# Fitting a nanobody to an Asgard peptidyl-tRNA hydrolase

The target is a peptidyl-tRNA hydrolase from the Asgard group of archaea, or possibly one domain of it. The site of interest combines helical surfaces near the two ends of its chain with a strand and neighboring loops.

Target sequence: MDLEEIITLELKQVLILRKDLKMSKGKAAAQASHAAVSAAIKMMRQNPALFNKWWNGGQMKVVLAVESETQLEEIESRIRRSGVFVAKINDAGRTQLPPGTTTALGIGPHNQLEIEKITSTLKLY

Starting nanobody: QVQLQESGGGLVQAGSSLRLACAATGSVFLINAMGWYRQAPGKQRGMVAIIASSGRTAYADSVKGRFTISRDNAKNTVYLQMNSLKPEDTATYYCHAYLRRYPGGKLVKNHYWGQGTQVTVSS

Here is the predicted structure of the unmutated complex.
Amino acid sequence: MDLEEIITLELKQVLILRKDLKMSKGKAAAQASHAAVSAAIKMMRQNPALFNKWWNGGQMKVVLAVESETQLEEIESRIRRSGVFVAKINDAGRTQLPPGTTTALGIGPHNQLEIEKITSTLKLY
Amino acid sequence: QVQLQESGGGLVQAGSSLRLACAATGSVFLINAMGWYRQAPGKQRGMVAIIASSGRTAYADSVKGRFTISRDNAKNTVYLQMNSLKPEDTATYYCHAYLRRYPGGKLVKNHYWGQGTQVTVSS
């Protein structure tokens, strides 16, 4: 059994941020944190067994980038069609972004290989 | 950027036990799997045991039933419990971390290695 075979059951949370918004480091970190917490709480309630496996397995996360709201919405739609919960994070109007601007998505935790089918073309934030 | 620190090696007699530890720091949330590899003089480095973040494990046939890999996620530390040690187990043991990343939209597989810890089993 090799490394690729052993990770077939790996769970990760994927956080997707709008790189085109050119958020400051602090703002990007805050939005990623909102996405992570929102997705985790929902998963804890909806599928506590999967949540606990991810939580006790090291809470693996990856932060990826999209270059437009259109790209973010396309990714969101594909993830939702696969049956995975997505937390959509909007700006609360505390920045110079228009109120209601979508800044981030929180996805999973979910099976890593399944999420990668959709997210493999995205770059690290 | 993952740093790995091994500990627990030493000189023991055949039939003895040792416990190796490997603490990971840095980008630990990106680690897909950790493991132990060993290299004896004149041989290639070989897999001993690997553990995914899910807890799933795999072992080399030569150590199955004698060695156990485990993980403490709160400490980001992986352990190798080595029981019923044989002289053939003598080697430098290296901790390993495996990461899958997509930095430019292409899969990049990153491997990080510790400095190694010597295990010597005398007859």

All structures and outcomes here are computed, not measured at the bench. Residues are numbered sequentially along each chain, without an antibody numbering scheme. Each round mutates the working design, the best so far, in the binder's recognition loops, CDR1 to CDR3. The starting nanobody has no reliable placement on the target.

## Round 1: Arg56Gly

Binder Arg56 in CDR2, whose contacts are unknown, loses its entire charged side chain. Predicted binding is essentially unchanged. The placement remains uncertain, and the mutation is not kept.

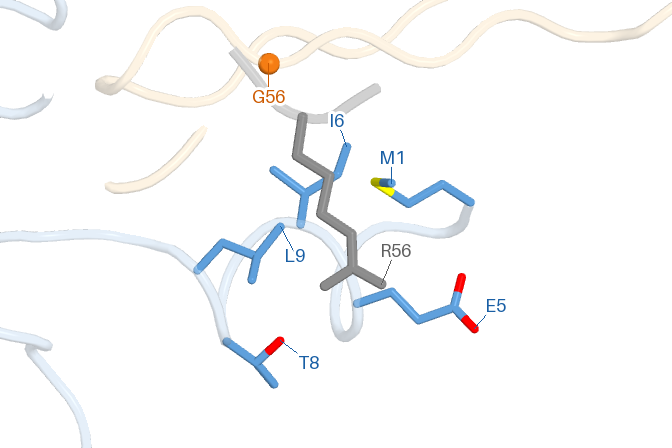
Arg56Gly, with the old side chain in gray, the new residue in orange, and target Met1, Glu5, Ile6, Thr8 and Leu9 in blue. These views use one predicted model apiece and draw its polar contacts as dashes; the text goes by what most predictions agree on, which may be fewer bonds.

## Round 2: Leu30Arg/Arg56Ser/Tyr98Lys

These mutations add positive charge to CDR1 and CDR3 and remove it from CDR2, at positions with no established partners. The variant comes out behind in the prediction and is dropped. Losing two largely nonpolar side chains may hurt, but there is no dependable structure to check.

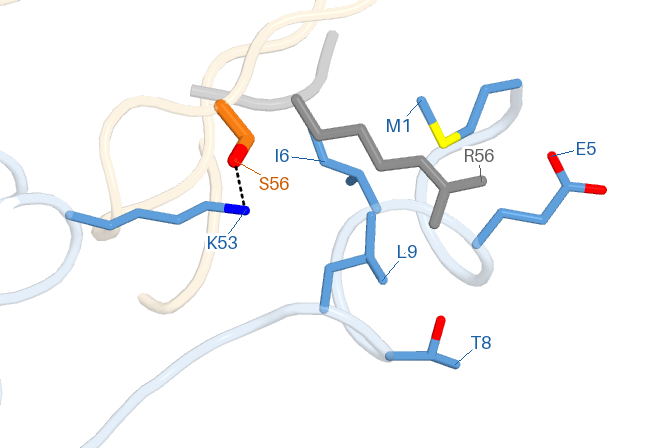
Arg56Ser, shown with target Glu5, Ile6, Leu9 and Lys53.

## Round 3: Ala52His/Lys109Val

Binder Ala52 in CDR2 gains a ring, while Lys109 in CDR3 becomes small and nonpolar. Neither has assignable contacts. Predicted binding is reduced, and the pair is discarded. The pose is too uncertain to suggest why.

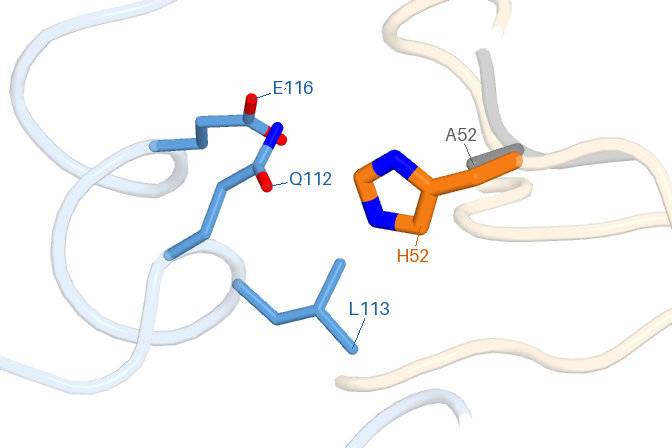
Ala52His with target Gln112, Leu113 and Glu116, the old binder overlaid on the new pose.

## Round 4: Ile50Phe/Ala52Tyr

Two aliphatic CDR2 residues, their partners unknown, become aromatic. The result is inferior by the score and is set aside. The added bulk may be hard to accommodate, although without a settled pose this is a guess.

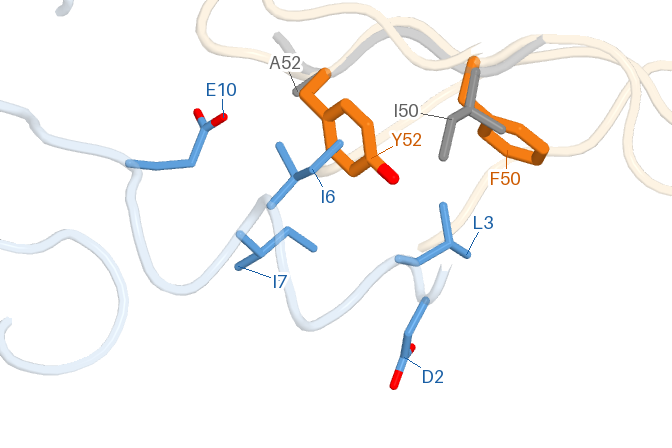
Ile50Phe/Ala52Tyr with target Asp2, Leu3, Ile6, Ile7 and Glu10, the old binder overlaid on the new pose.

## Round 5: Leu30Phe

Binder Leu30 in CDR1, also without defined contacts, trades a branched side chain for a flat hydrophobic ring. The prediction comes out about level. No convincing placement emerges, and leucine stays.

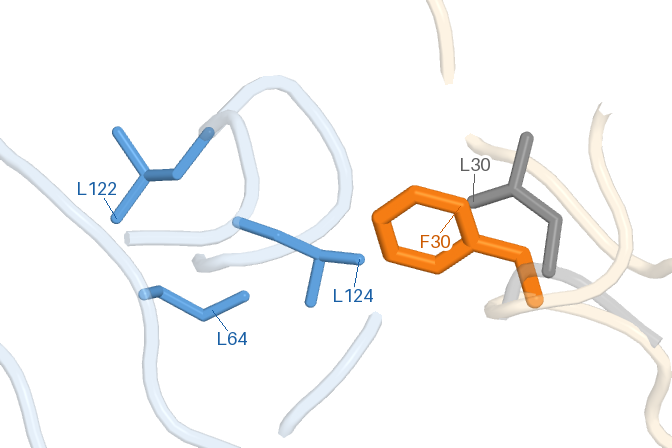
Leu30Phe with target Leu64, Leu122 and Leu124, the old binder overlaid on the new pose.

## Round 6: Ala52Asn/His111Tyr

An amide enters CDR2 and a phenol enters CDR3, replacing residues with no known partners. This variant is predicted to bind more weakly and is rejected. Its placement is unresolved, so contacts offer no explanation.

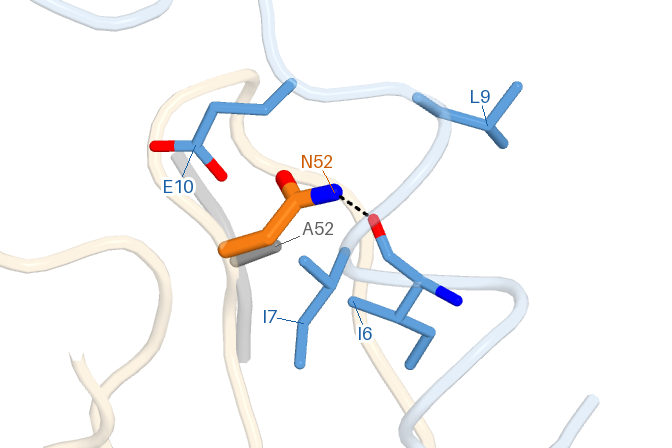
Ala52Asn, shown with target Ile6, Ile7, Leu9 and Glu10.

## Round 7: Asn32Arg

Binder Asn32 in CDR1, with no assignable contacts, becomes long and positively charged. The mutation is predicted to stabilize the complex and enters the working design.

The nanobody now adopts a credible pose. Its Arg32 lies against target Ile7 and Gln112 and forms a salt bridge with target Glu116. Arginine offers both a hydrocarbon stem for packing and a charged tip, which together probably help anchor the binder.

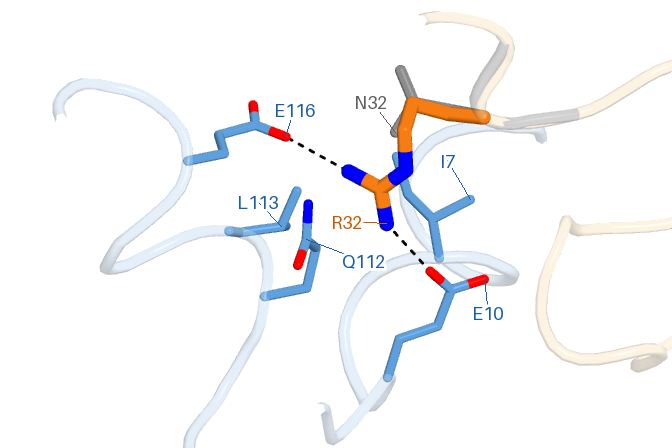
Asn32Arg with target Ile7, Gln112 and Glu116, the old binder overlaid on the new pose.

## Round 8: Phe29Tyr

Binder Phe29 in CDR1 rests against target Leu124, and the mutation adds a hydroxyl to its ring. Predicted binding stays about the same. Tyrosine meets the same leucine, and its hydroxyl apparently finds nothing useful in this pose. The working design keeps phenylalanine.

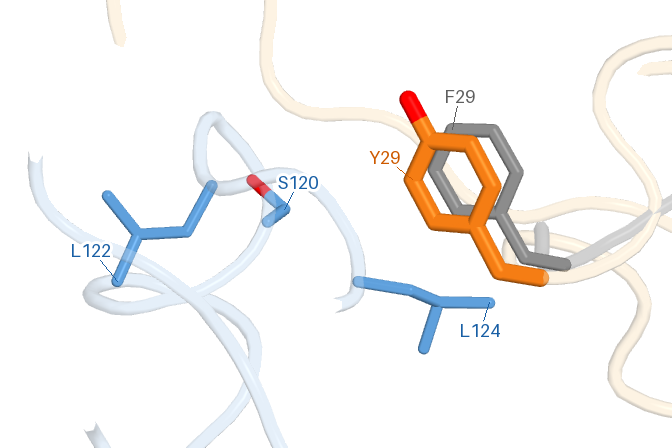
Phe29Tyr, shown with target Ser120, Leu122 and Leu124.

## Round 9: Phe29Tyr/Arg32Asn/Tyr102Gly

In CDR1, Phe29 contacts target Leu124, while Arg32 meets target Ile7, Gln112 and Glu116. In CDR3, Tyr102 hydrogen-bonds to target Glu116 and leans on both it and Lys117. The triple mutant comes out far ahead in the prediction and becomes the working design.

The pose shifts. Binder Tyr29 only grazes target Met60 and Leu124, Asn32 touches target Ile7 and hydrogen-bonds to Gln112, and Gly102 has no lasting contact. Binder Leu30, Ala52 and Arg56 gain packing against target Leu124, Glu10 and Leu9, respectively. Binder Ala52 and Arg56 lose contacts with target Ile6, and binder Ser54 stops packing against target Glu10.

Removing two large side chains may let the nanobody settle into a better fit, but no single mutation can take the credit.

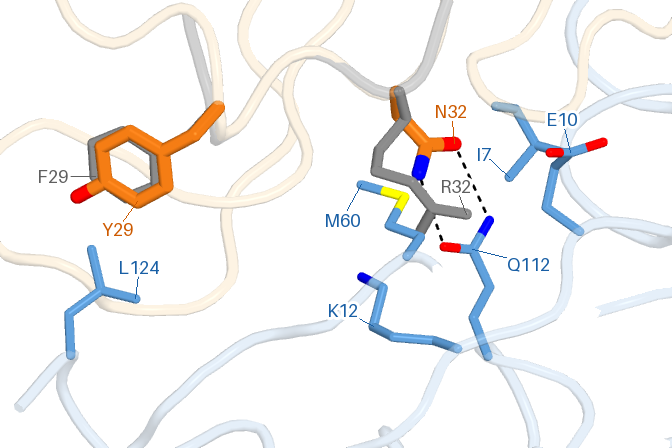
Arg32Asn and Phe29Tyr with target Ile7, Met60, Gln112 and Leu124, the old binder overlaid on the new pose.

## Round 10: Val28Ile

Binder Val28 in CDR1, which has no persistent contact with the target, grows by one carbon. The two designs are about equal by the score. Isoleucine also finds no partner, which likely explains the tie, and valine stays.

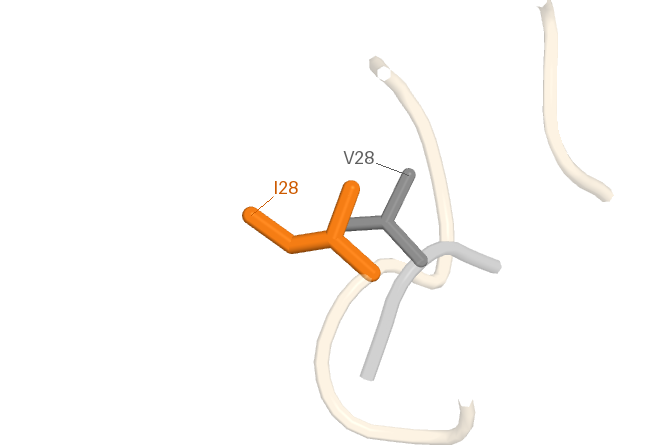
Val28Ile, with no target residue near enough to draw.

## Round 11: Ile31Met/Arg100Tyr

Binder Ile31 in CDR1 brushes target Met60. Arg100 in CDR3 lies against target Ile7 and Glu116, forming a salt bridge with the latter. Predicted binding is sharply reduced, and both mutations are discarded.

Met31 has no stable partner, while Tyr100 contacts target Glu4, Ile7 and Leu113 but cannot form a salt bridge. Binder Leu30 and Leu107 also lose their packing against target Leu124 and Glu116, respectively. The missing charge pair is a plausible cause, though the two mutations are not tested separately.

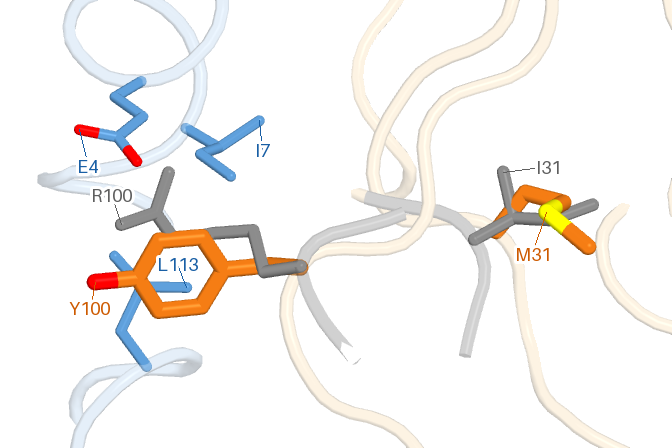
Ile31Met/Arg100Tyr with target Glu4, Ile7 and Leu113, the old binder overlaid on the new pose.

## Round 12: Asn32Arg/Gly105Lys

Binder Asn32 touches target Ile7 and hydrogen-bonds to Gln112, while Gly105 in CDR3 skims target Leu122, Lys123 and Leu124. The pair is predicted to destabilize the complex severely and is dropped.

The nanobody no longer has a reliable pose. Arg32 helps in round 7, but it may not suit the shifted interface, or lysine may not fit at position 105. Either or both could be responsible.

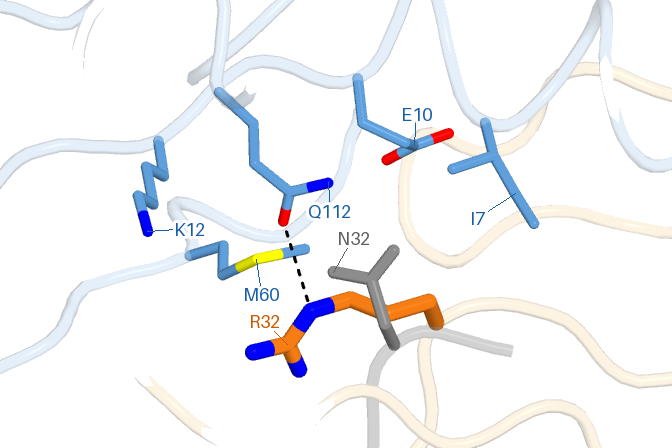
Asn32Arg, shown with target Ile7, Glu10, Lys12, Met60 and Gln112.

## Round 13: Leu107Glu

Binder Leu107 in CDR3, which sits against target Glu116 and Ser120, becomes acidic. The mutant falls far behind in the prediction, so leucine stays. Glu107 holds no steady contact. The mutation probably both removes useful nonpolar packing and introduces repulsion from target Glu116.

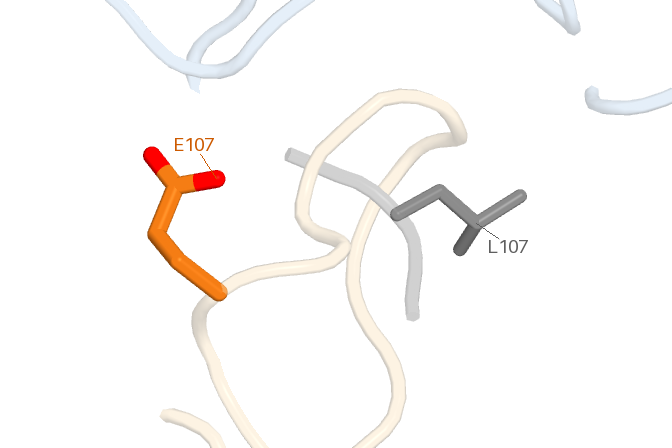
Leu107Glu, the old binder overlaid on the new pose, with no target residue near enough to draw.

## Round 14: Gly105Ala

Binder Gly105, in light contact with target Leu122, Lys123 and Leu124, gains a methyl group. The variant is predicted to bind much more weakly and is rejected.

Ala105 grazes only target Leu124. Binder Ala58, Arg100 and Arg101 lose packing against target Ile6, Ile7 and Leu64, respectively. Such widespread effects from one methyl suggest that the loop needs glycine's small size or its unusual backbone freedom.

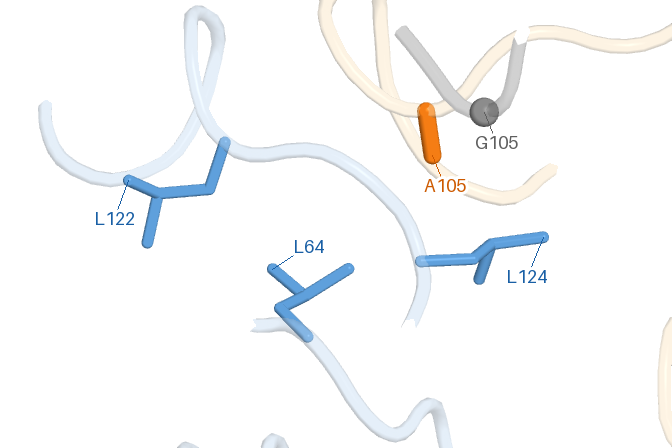
Gly105Ala, shown with target Leu64, Leu122 and Leu124.

## Round 15: Tyr98Phe/Arg101Ser/Gly105Arg

All three positions are in CDR3. Tyr98 covers target Leu3 and Ile7, Arg101 contacts target Leu64 and hydrogen-bonds to the Leu122 backbone, and Gly105 skims the target's C-terminus. The combination is far inferior by the score and is not kept.

Phe98 preserves its packing, Ser101 loses contact, and Arg105 only brushes target Glu116 and Ser120. The pose shifts, bringing binder Asn73 to the backbone of target Asn56, and binder Pro103 to target Leu64 and Thr119. Packing by binder Leu30 and Asn32 is lost, as is the salt bridge from binder Arg56 to target Glu10. Given round 14, replacing Gly105 is a likely contributor, though losing Arg101 may also matter.

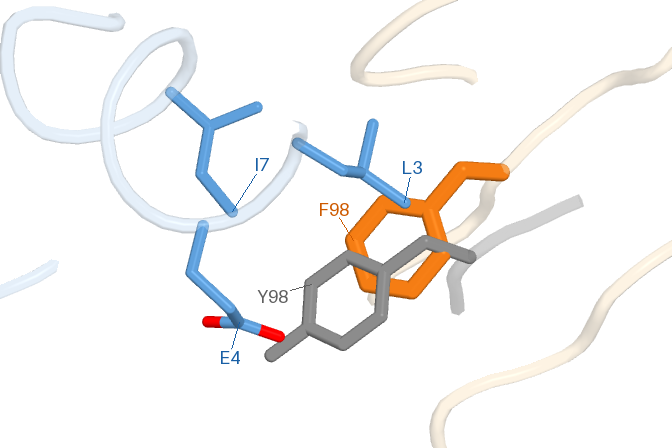
Tyr98Phe, shown with target Leu3, Glu4 and Ile7.

## Round 16: Lys106Arg

Binder Lys106 in CDR3 lies against target Lys123, and the mutation preserves its positive charge. Predicted binding is improved, and arginine joins the working design. In this model Arg106 has no consistent partner, and binder Arg101 loses its packing against target Leu64. The contacts do not explain the gain.

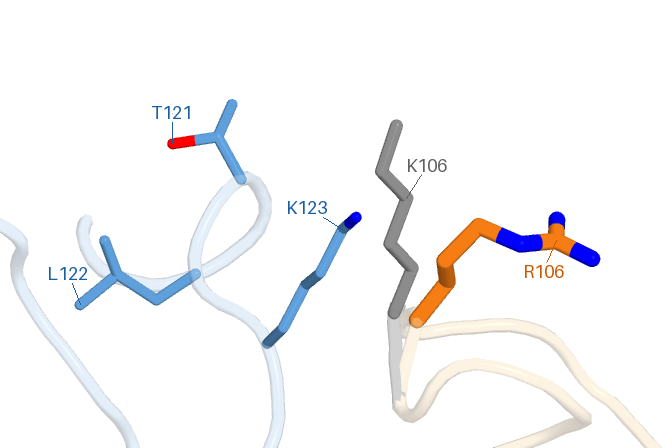
Lys106Arg, shown with target Thr121, Leu122 and Lys123.

## Round 17: Val28Ile/Leu30Ile

In CDR1, Val28 has no regular partner and Leu30 rests on target Leu124. The double mutant is predicted to bind more tightly and is carried forward.

Ile30 now contacts target Met60. Neighboring Tyr29 packs against target Val62 and hydrogen-bonds to the backbone of target Lys61 and Val63, while binder Asn32 gives up target Ile7 and Gln112. The altered branching at position 30 may help seat Tyr29 along the strand. Val28Ile alone is neutral in round 10, which points toward Leu30Ile, but a joint effect remains possible.

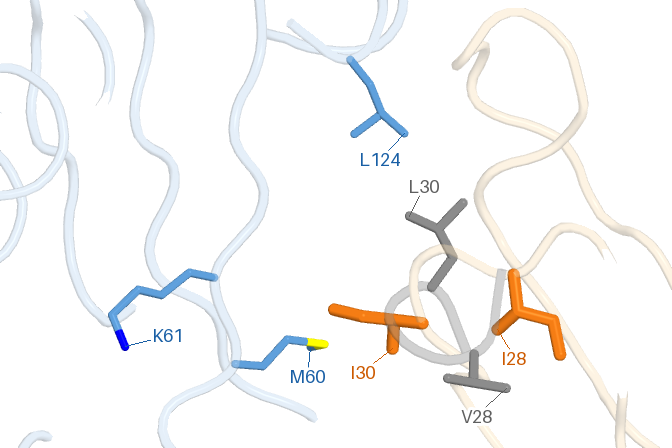
Val28Ile/Leu30Ile, shown with target Met60, Lys61 and Leu124.

## The resulting design

The best design is that of round 17, which carries Val28Ile/Phe29Tyr/Leu30Ile/Tyr102Gly/Lys106Arg, with position 32 back to its original asparagine. It comes out far ahead of the start in the prediction, and its interface is modelled with confidence.

Final nanobody: QVQLQESGGGLVQAGSSLRLACAATGSIYIINAMGWYRQAPGKQRGMVAIIASSGRTAYADSVKGRFTISRDNAKNTVYLQMNSLKPEDTATYYCHAYLRRGPGGRLVKNHYWGQGTQVTVSS

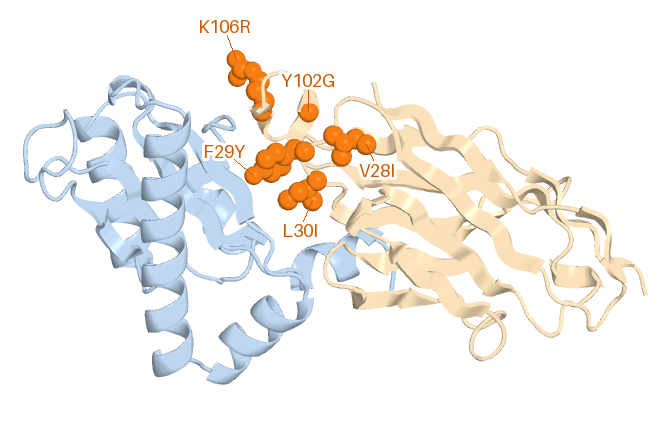
The whole final complex, with the target in pale blue, the binder in pale orange, and side chains that differ from the start as orange spheres.

## What this target wants from a binder

The predictions favor nonpolar cover for the target's N-terminal helix, where binder Ile50, Ala58 and Tyr98 together meet target Leu3, Ile6 and Ile7. They also favor positive partners for two target glutamates. Binder Arg56 pairs with Glu10, supported by small Ala52 and hydrogen-bonding Ser54, while binder Arg100 pairs with Glu116 beside hydrophobic Leu107.

Along the target's strand, the favored CDR1 has tyrosine at position 29 for packing and backbone hydrogen bonds, and isoleucine at 30 against target Met60. At the target's C-terminus, binder Arg101 and Gly105 hydrogen-bond to the backbone of Leu122 and Leu124, respectively. Arginine is preferred over lysine at binder position 106, even though it ends up against the like-charged target Lys123.

The predictions argue most clearly against a side chain at binder position 105 or an acid at 107. Replacing Arg100 or Arg101, enlarging Ala52, and restoring Arg32 after the pose shift also look risky, although each is tested only alongside other mutations.